Scientist: The target is a TlpA family protein disulfide reductase from Bryobacteraceae, possibly a single domain of it.

Target: MGKGPERTLETGETAPDFQLELAGGGSRSLEQILAKGPALVTFYKVSCPTCQLTLPYLQRLQDSQFQVVAVCQDEADRAQEFNEAFEVELPNLLDKADDGYPVSNAYGITHVPTMFLIEPDRRISWTWTGFHKRELETLAERAGRAIFRPTDKVPEAKFG

Starting minibinder: SAELRRLIAEVLAVFEREDGLSAGAVRFILDQYDRDGTWETGAYSVGTWVAIYDEGFYEEHYEPGDPDNPFISEESFIAFLREYLAEVAAR

A model of the two together, with the target as the first chain:
């Protein structure tokens, strides 16, 4: 009997803690991340075209009012290749395939990219799945920084 | 073909003016296609990648359903990306 789909966590819910390996070595827990302030945690995979669109824009919000970290569903080498190819420098946490993607499952991930802004008390204060220009602008207002330049060519929305 | 080469030249001119796809990103996509046998993830058409970066270009150059549109199939799109890399390398 197969497990039914889990519901993606929503605004107001508590983000589950995790401890994940970094692609560059070492490990990091959500508790350690949040000790430094709010964090945008983005679940993605390297083969996802919407992720390839979205993550470079999310990088523009790094070191703003919140940190930006990525949870990659692929192996370390693929995550590093993605960063190089799309000129992304986000830390990559690895949600291990050998363990059956436990963190992605705990967050109820069904599509990527899925993003959560998590407050230091682990409350989810904003979340979205896919690329949506207006929602990303709302996120950017919280960051205190523009995410899009006038010259950027972006769609209004792309499903993940 | 001459039509594909002309299209590539037009796309390059748009990308140089408007911050288009990098050669690194295109190489990554082609490598992914070679590994997975398909570029589409999550039911997007072959043309989705170009539209993501320059949504107006696709519609500006082809009428809906035009059989000469290189973006109507995955194979045509991959062929376009290979020619694009070759043209960029030649510059």
């Amino acid at each position: 009997m197969g497990k039914g789909p889990e519901r993606t966590l929503e605004t107001g819910e508590t983000a589950p803690d995790f401890q994940l390996e970094l692609a560059g070595g070492g490990s990091r827990s959500l508790e350690q991340i949040l000790a430094k302030g709010p964090a945008l945690v983005t679940f993605y995979k390297v083969s996802c075209p919407t992720c390839q669109l979205t993550l470079p824009y999310l990088q523009r919000l790094q070191d703003s009012q919140f940190q930006v970290v990525a949870v990659c569903q692929d192996e370390a080498d693929r995550a590093q290749e993605f960063n190089e190819a799309f000129e992304v420098e986000l830390p990559n946490l690895l949600d291990k395939a050998d363990d059956g993607y436990p963190v992605s499952n705990a967050y109820g991930i069904t599509h990527v990219p899925t993003m959560f802004l998590i407050e230091p008390d682990r409350r989810i204060s904003w979340t979205w799945t896919g690329f949506h220009k207006r929602e990303l602008e709302t996120l950017a207002e919280r960051a205190g920084r523009a995410i899009f330049r006038p010259t950027d060519k972006v769609p209004e929305a792309k499903f993940g | 073909s001459a039509e594909l080469r002309r299209l590539i030249a037009e796309v390059l001119a748009v990308f140089e003016r408007e911050d288009g796809l990098s050669a690194g990103a295109v190489r990554f996509i082609l490598d992914q296609y070679d590994r997975d046998g398909t570029w589409e993830t999550g039911a997007y058409s072959v043309g989705t990648w170009v539209a993501i970066y320059d949504e107006g270009f696709y519609e500006e150059h082809y009428e809906p359903g035009d059989p000469d549109n290189p973006f109507i199939s995955e194979e045509s799109f991959i062929a376009f990306l290979r020619e694009y890399l070759a043209e960029v390398a030649a510059r």

How does the binder sit?

Colleague: Every structure and binding verdict here is computed, not measured. On binder helix 2, F28 nestles among the target's V46, R78, E81, F82, A85 and F86, while D31 and R35 form salt bridges with target R78 and E81, respectively. From helix 3, W49 meets the target's P49, Q52 and F86, and I52 meets its L53 and K158.

Scientist: Is the binder substitution H61->Y predicted to be neutral for binding?

Colleague: Yes, about neutral. Neither ring keeps contact with the target from this spot on helix 4, although the pose shifts and binder E40 reaches target P49. The starting design remains our baseline.

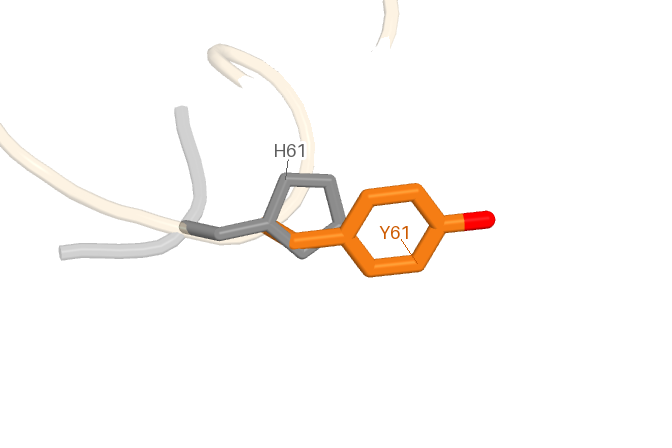
H61->Y, with no target residue near enough to draw; close-ups show old side chains in gray, new ones in orange and target residues in blue. Here and below, any dashes link polar atoms that lie close in one sampled model; a bond that most other predictions lack is treated as absent in the text.

Scientist: How should F28->W + D31->N + E55->R rank in predicted binding?

Colleague: Level with the baseline, which stays. In a different pose, W28 keeps the phenylalanine's partners and adds target Q52. Uncharged N31 gives up the bridge to target R78, and R55 loses a faint contact. The site seems to accept a larger aromatic, though gains and losses could be cancelling.

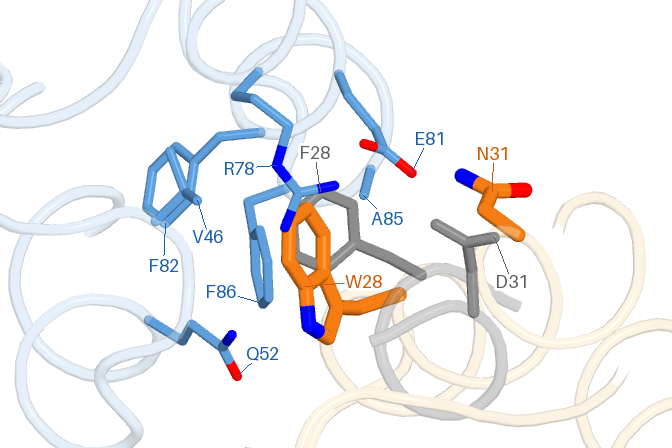
F28->W and D31->N with target V46, Q52, R78, E81, F82, A85 and F86.

Scientist: Is the D31->S + R35->K + E55->Q mutant expected to bind worse?

Colleague: Yes, worse, and it has no reliable placement. Serine cannot form the salt bridge to target R78, and lysine may replace arginine poorly beside target E81, but no single substitution can be blamed.

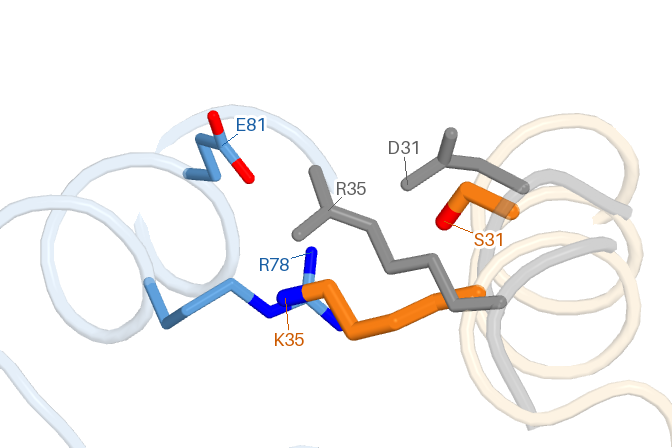
R35->K and D31->S, laid onto the earlier pose, with target R78 and E81.

Scientist: Does G24->D impair predicted binding?

Colleague: No, it is left intact, and the baseline stands. Aspartate on helix 2 only grazes target A85, as glycine does. Binder Q32 loses its hydrogen bond to the target's S47 backbone at no evident cost.

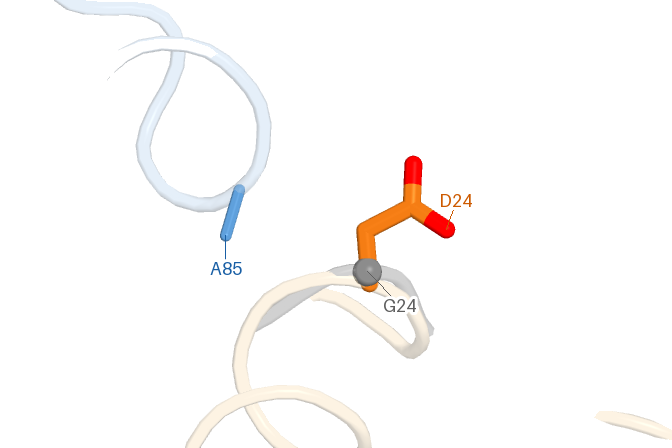
G24->D with target A85.

Scientist: Tell me whether S22->D leaves modelled binding better or worse.

Colleague: Worse. This loop serine brushes target A85, and the mutant's pose is uncertain. The target is acidic nearby, at E84 and E87, so charge repulsion is a possible cause.

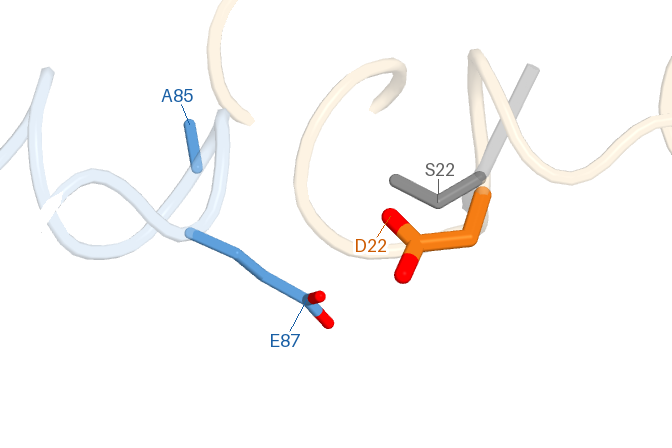
S22->D with target A85 and E87.

Scientist: Is T41->L a neutral change in the predictions?

Colleague: Yes, so we keep the baseline. The pose shifts, but leucine on helix 3 skims target P49 just as threonine does. Its extra hydrophobic surface apparently goes unused.

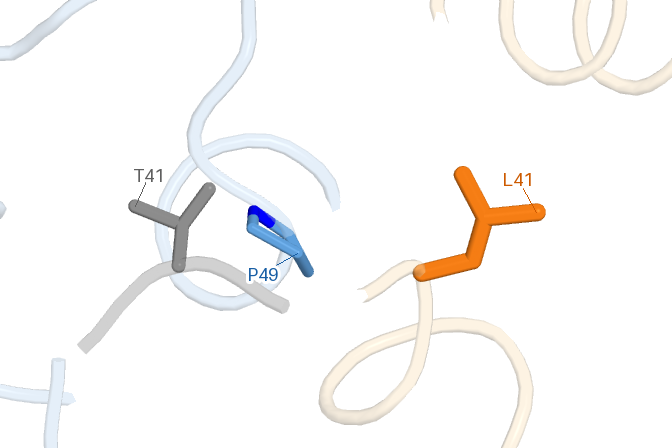
T41->L with target P49, the old binder laid onto the new pose.

Scientist: Where does R6->A + D54->E + G65->T rank for predicted binding?

Colleague: Above the baseline, and it takes over. Positions 6 and 65 stay off the target, while the longer loop residue E54 lies against target K153, which aspartate hardly reaches. Binder A25 gains a backbone hydrogen bond with target A85, and W39 bonds to target Q52, though D31 loses its salt bridge. The credit belongs to the set.

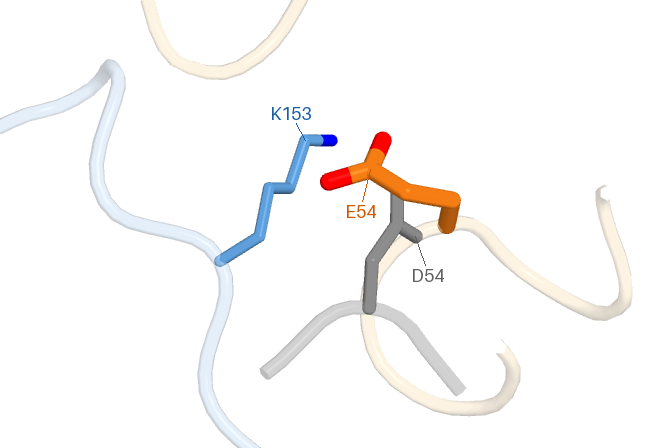
D54->E with target K153, the old binder laid onto the new pose.

Scientist: Is V14->N + F28->V + I52->M modelled as a worse binder?

Colleague: Yes, far worse, with no dependable pose. In the baseline, V14 touches target K153, I52 touches target P155, and F28 fills its broad site. Valine probably leaves that site underfilled, but the other substitutions may contribute.

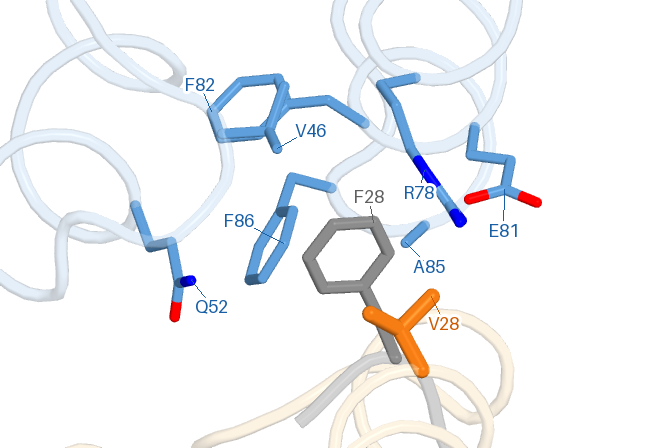
F28->V with target V46, Q52, R78, E81, F82, A85 and F86.

Scientist: Do the predictions have G24->Y impairing binding?

Colleague: No, it improves greatly, giving a new baseline. Tyrosine rests against target A85, which glycine and aspartate only graze, so a broad ring seems to suit this small nonpolar surface. As the pose shifts, binder I29, R35 and Y44 gain contact with target F86, R78 and C48, respectively, while W39 lets go of target P49 and Q52.

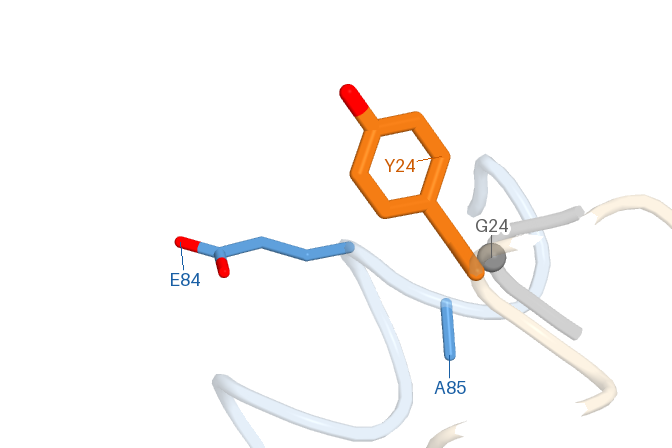
G24->Y with target E84 and A85.

Scientist: Does F28->M come out better or worse for computed binding?

Colleague: Far worse, and the binder cannot be placed with confidence. Methionine is hydrophobic but flexible and lacks a flat face. Since the tryptophan mutant holds level, the site beside target F82 and F86 probably wants an aromatic ring.

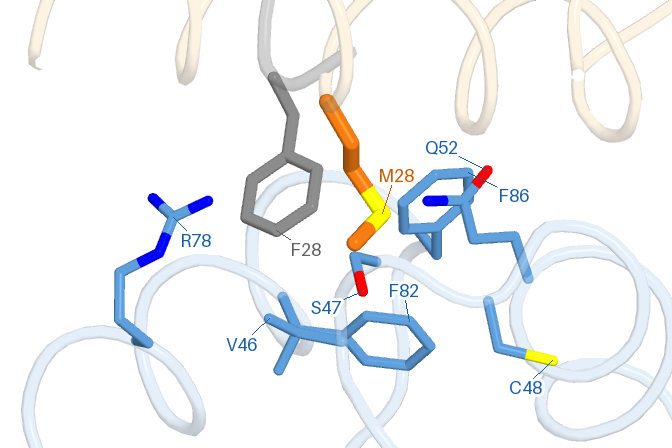
F28->M, laid onto the earlier pose, with target V46, S47, C48, Q52, R78, F82 and F86.

Scientist: Would E60->I be neutral for predicted binding?

Colleague: No, it is highly detrimental. In this baseline, E60 on helix 4 lies along target K158 and forms a salt bridge with it. Isolaucine has no charge to offer, which may explain why the mutant lacks a trustworthy pose.

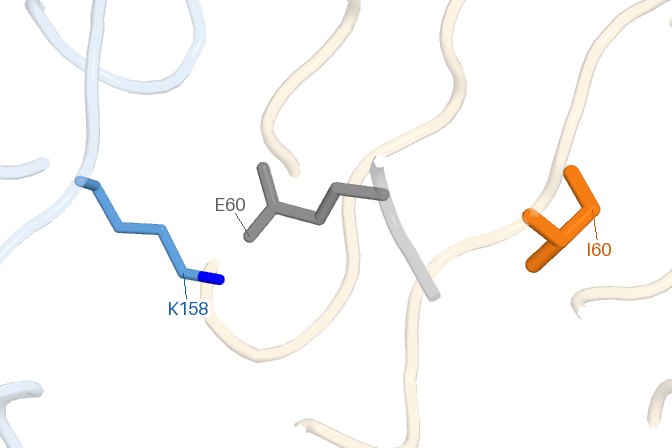
E60->I, laid onto the earlier pose, with target K158.

Scientist: How should A25->K + I29->S + E60->F be ranked on modelled binding?

Colleague: Far below the baseline. K25 still touches target F86, but S29 trades that contact for a hydrogen bond to the target's S47 backbone, and F60 abandons target K158. The pose shifts, and binder Y44 leaves target C48 and P49. New contacts from binder Q32 and Y33 apparently cannot compensate, though the causes are entangled.

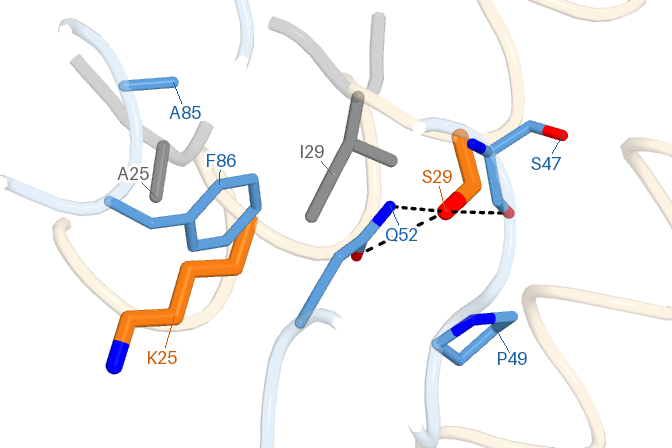
I29->S and A25->K with target S47, P49, Q52, A85 and F86.

Scientist: Is F28->V + Q32->Y + W49->F predicted to bind worse?

Colleague: Yes, much worse, with no convincing placement. Besides removing the ring at 28, it replaces Q32, which hydrogen-bonds to target R78, and W49, whose bond to target Q52 phenylalanine cannot make. Any of these could matter.

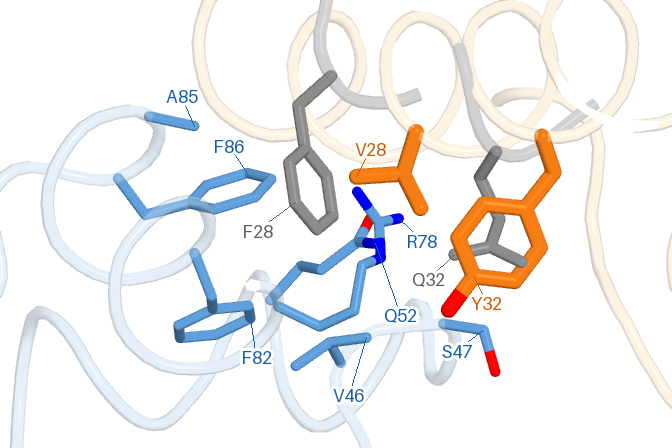
F28->V and Q32->Y, laid onto the earlier pose, with target V46, S47, Q52, R78, F82, A85 and F86.

Scientist: Is T38->S expected to impair binding?

Colleague: No, it improves predicted binding and becomes the baseline. Neither residue holds onto the target from this loop, so the contacts do not explain the gain.

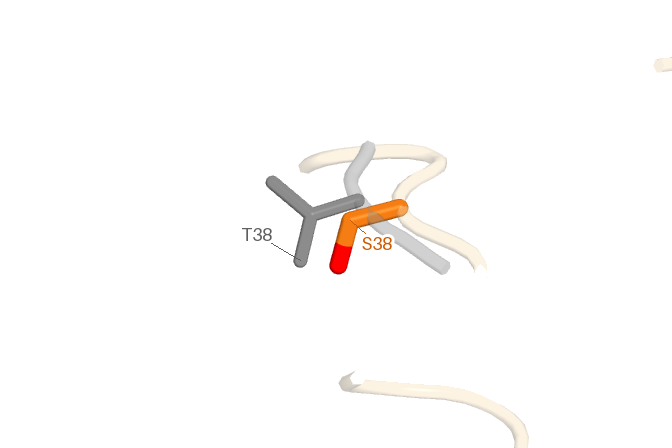
T38->S, with no target residue near enough to draw.

Scientist: Tell me whether A25->L makes predicted binding better or worse.

Colleague: Far worse. Leucine keeps target F86 and reaches Q52, but the backbone hydrogen bond with target A85 disappears, as does binder Y53's contact with target K153. Bulk here probably prevents helix 2 from approaching closely, which would also fit the lysine mutant.

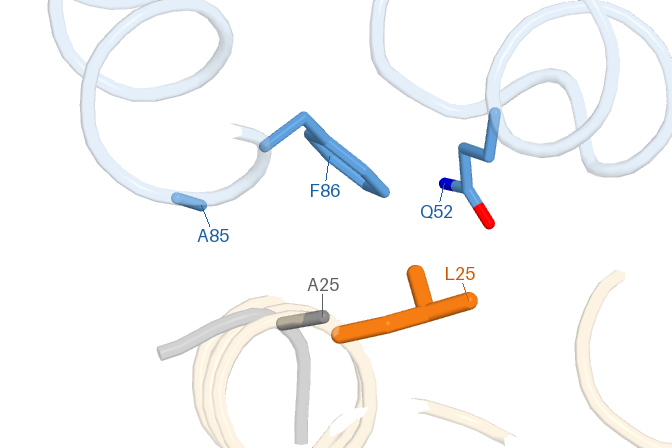
A25->L with target Q52, A85 and F86.

Scientist: Is F28->K + E54->H + E55->K neutral as far as computed binding goes?

Colleague: No, it is severely detrimental, and the pose is unresolved. By now E54 has no lasting target contact and E55 just brushes target P155. The likeliest culprit is lysine at 28, which swaps the ring for a positive charge near target R78, though it is not tested alone.

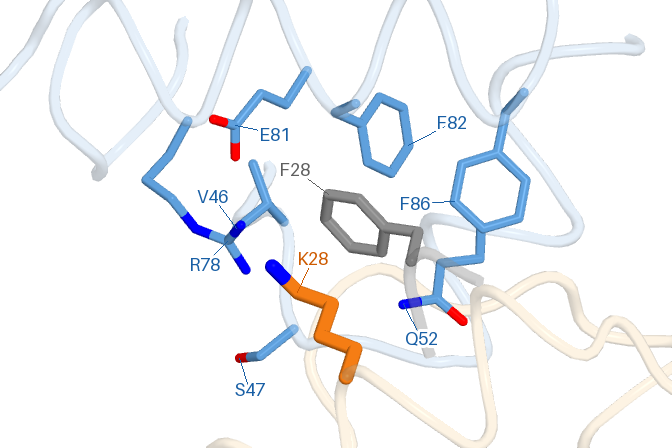
F28->K, laid onto the earlier pose, with target V46, S47, Q52, R78, E81, F82 and F86.

Scientist: Which design is best overall?

Colleague: The one carrying R6->A + G24->Y + T38->S + D54->E + G65->T. It is predicted to bind far better than the start, with a confidently modelled interface.

Final design: SAELRALIAEVLAVFEREDGLSAYAVRFILDQYDRDGSWETGAYSVGTWVAIYEEGFYEEHYEPTDPDNPFISEESFIAFLREYLAEVAAR

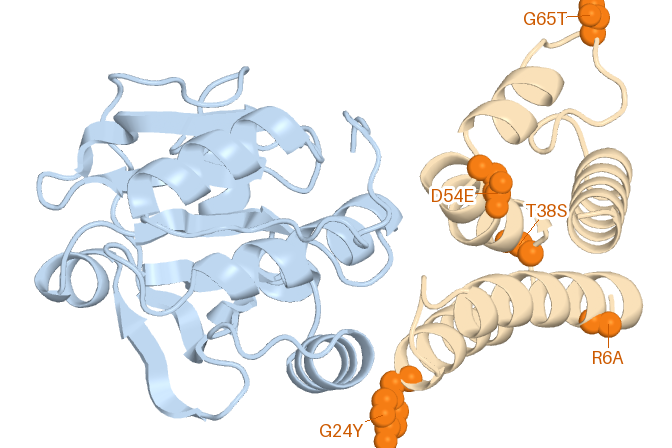
The whole final complex, with the target pale blue, the binder pale orange and side chains that differ from the start as orange spheres.

Scientist: So what does this target want from a binder?

Colleague: The predictions favor close packing of binder helix 2 around target F82, A85 and F86: an aromatic at 28, tyrosine at 24, and a small residue at 25 that allows the backbone hydrogen bond. In the final model, hydrophobic I29 adds to that patch, S22 bonds to the target's A85 backbone, and D31 and R35 pair with target R78 and E81. Binder W49 and I52 cover the target's P49, Q52, L53, P155 and K158, though neither is tested alone.

The predictions also favor keeping glutamate at 60, although its bridge to target K158 is not among the final contacts. They argue against a nonaromatic residue at 28, bulk at 25, aspartate at 22 and a hydrophobic replacement at 60.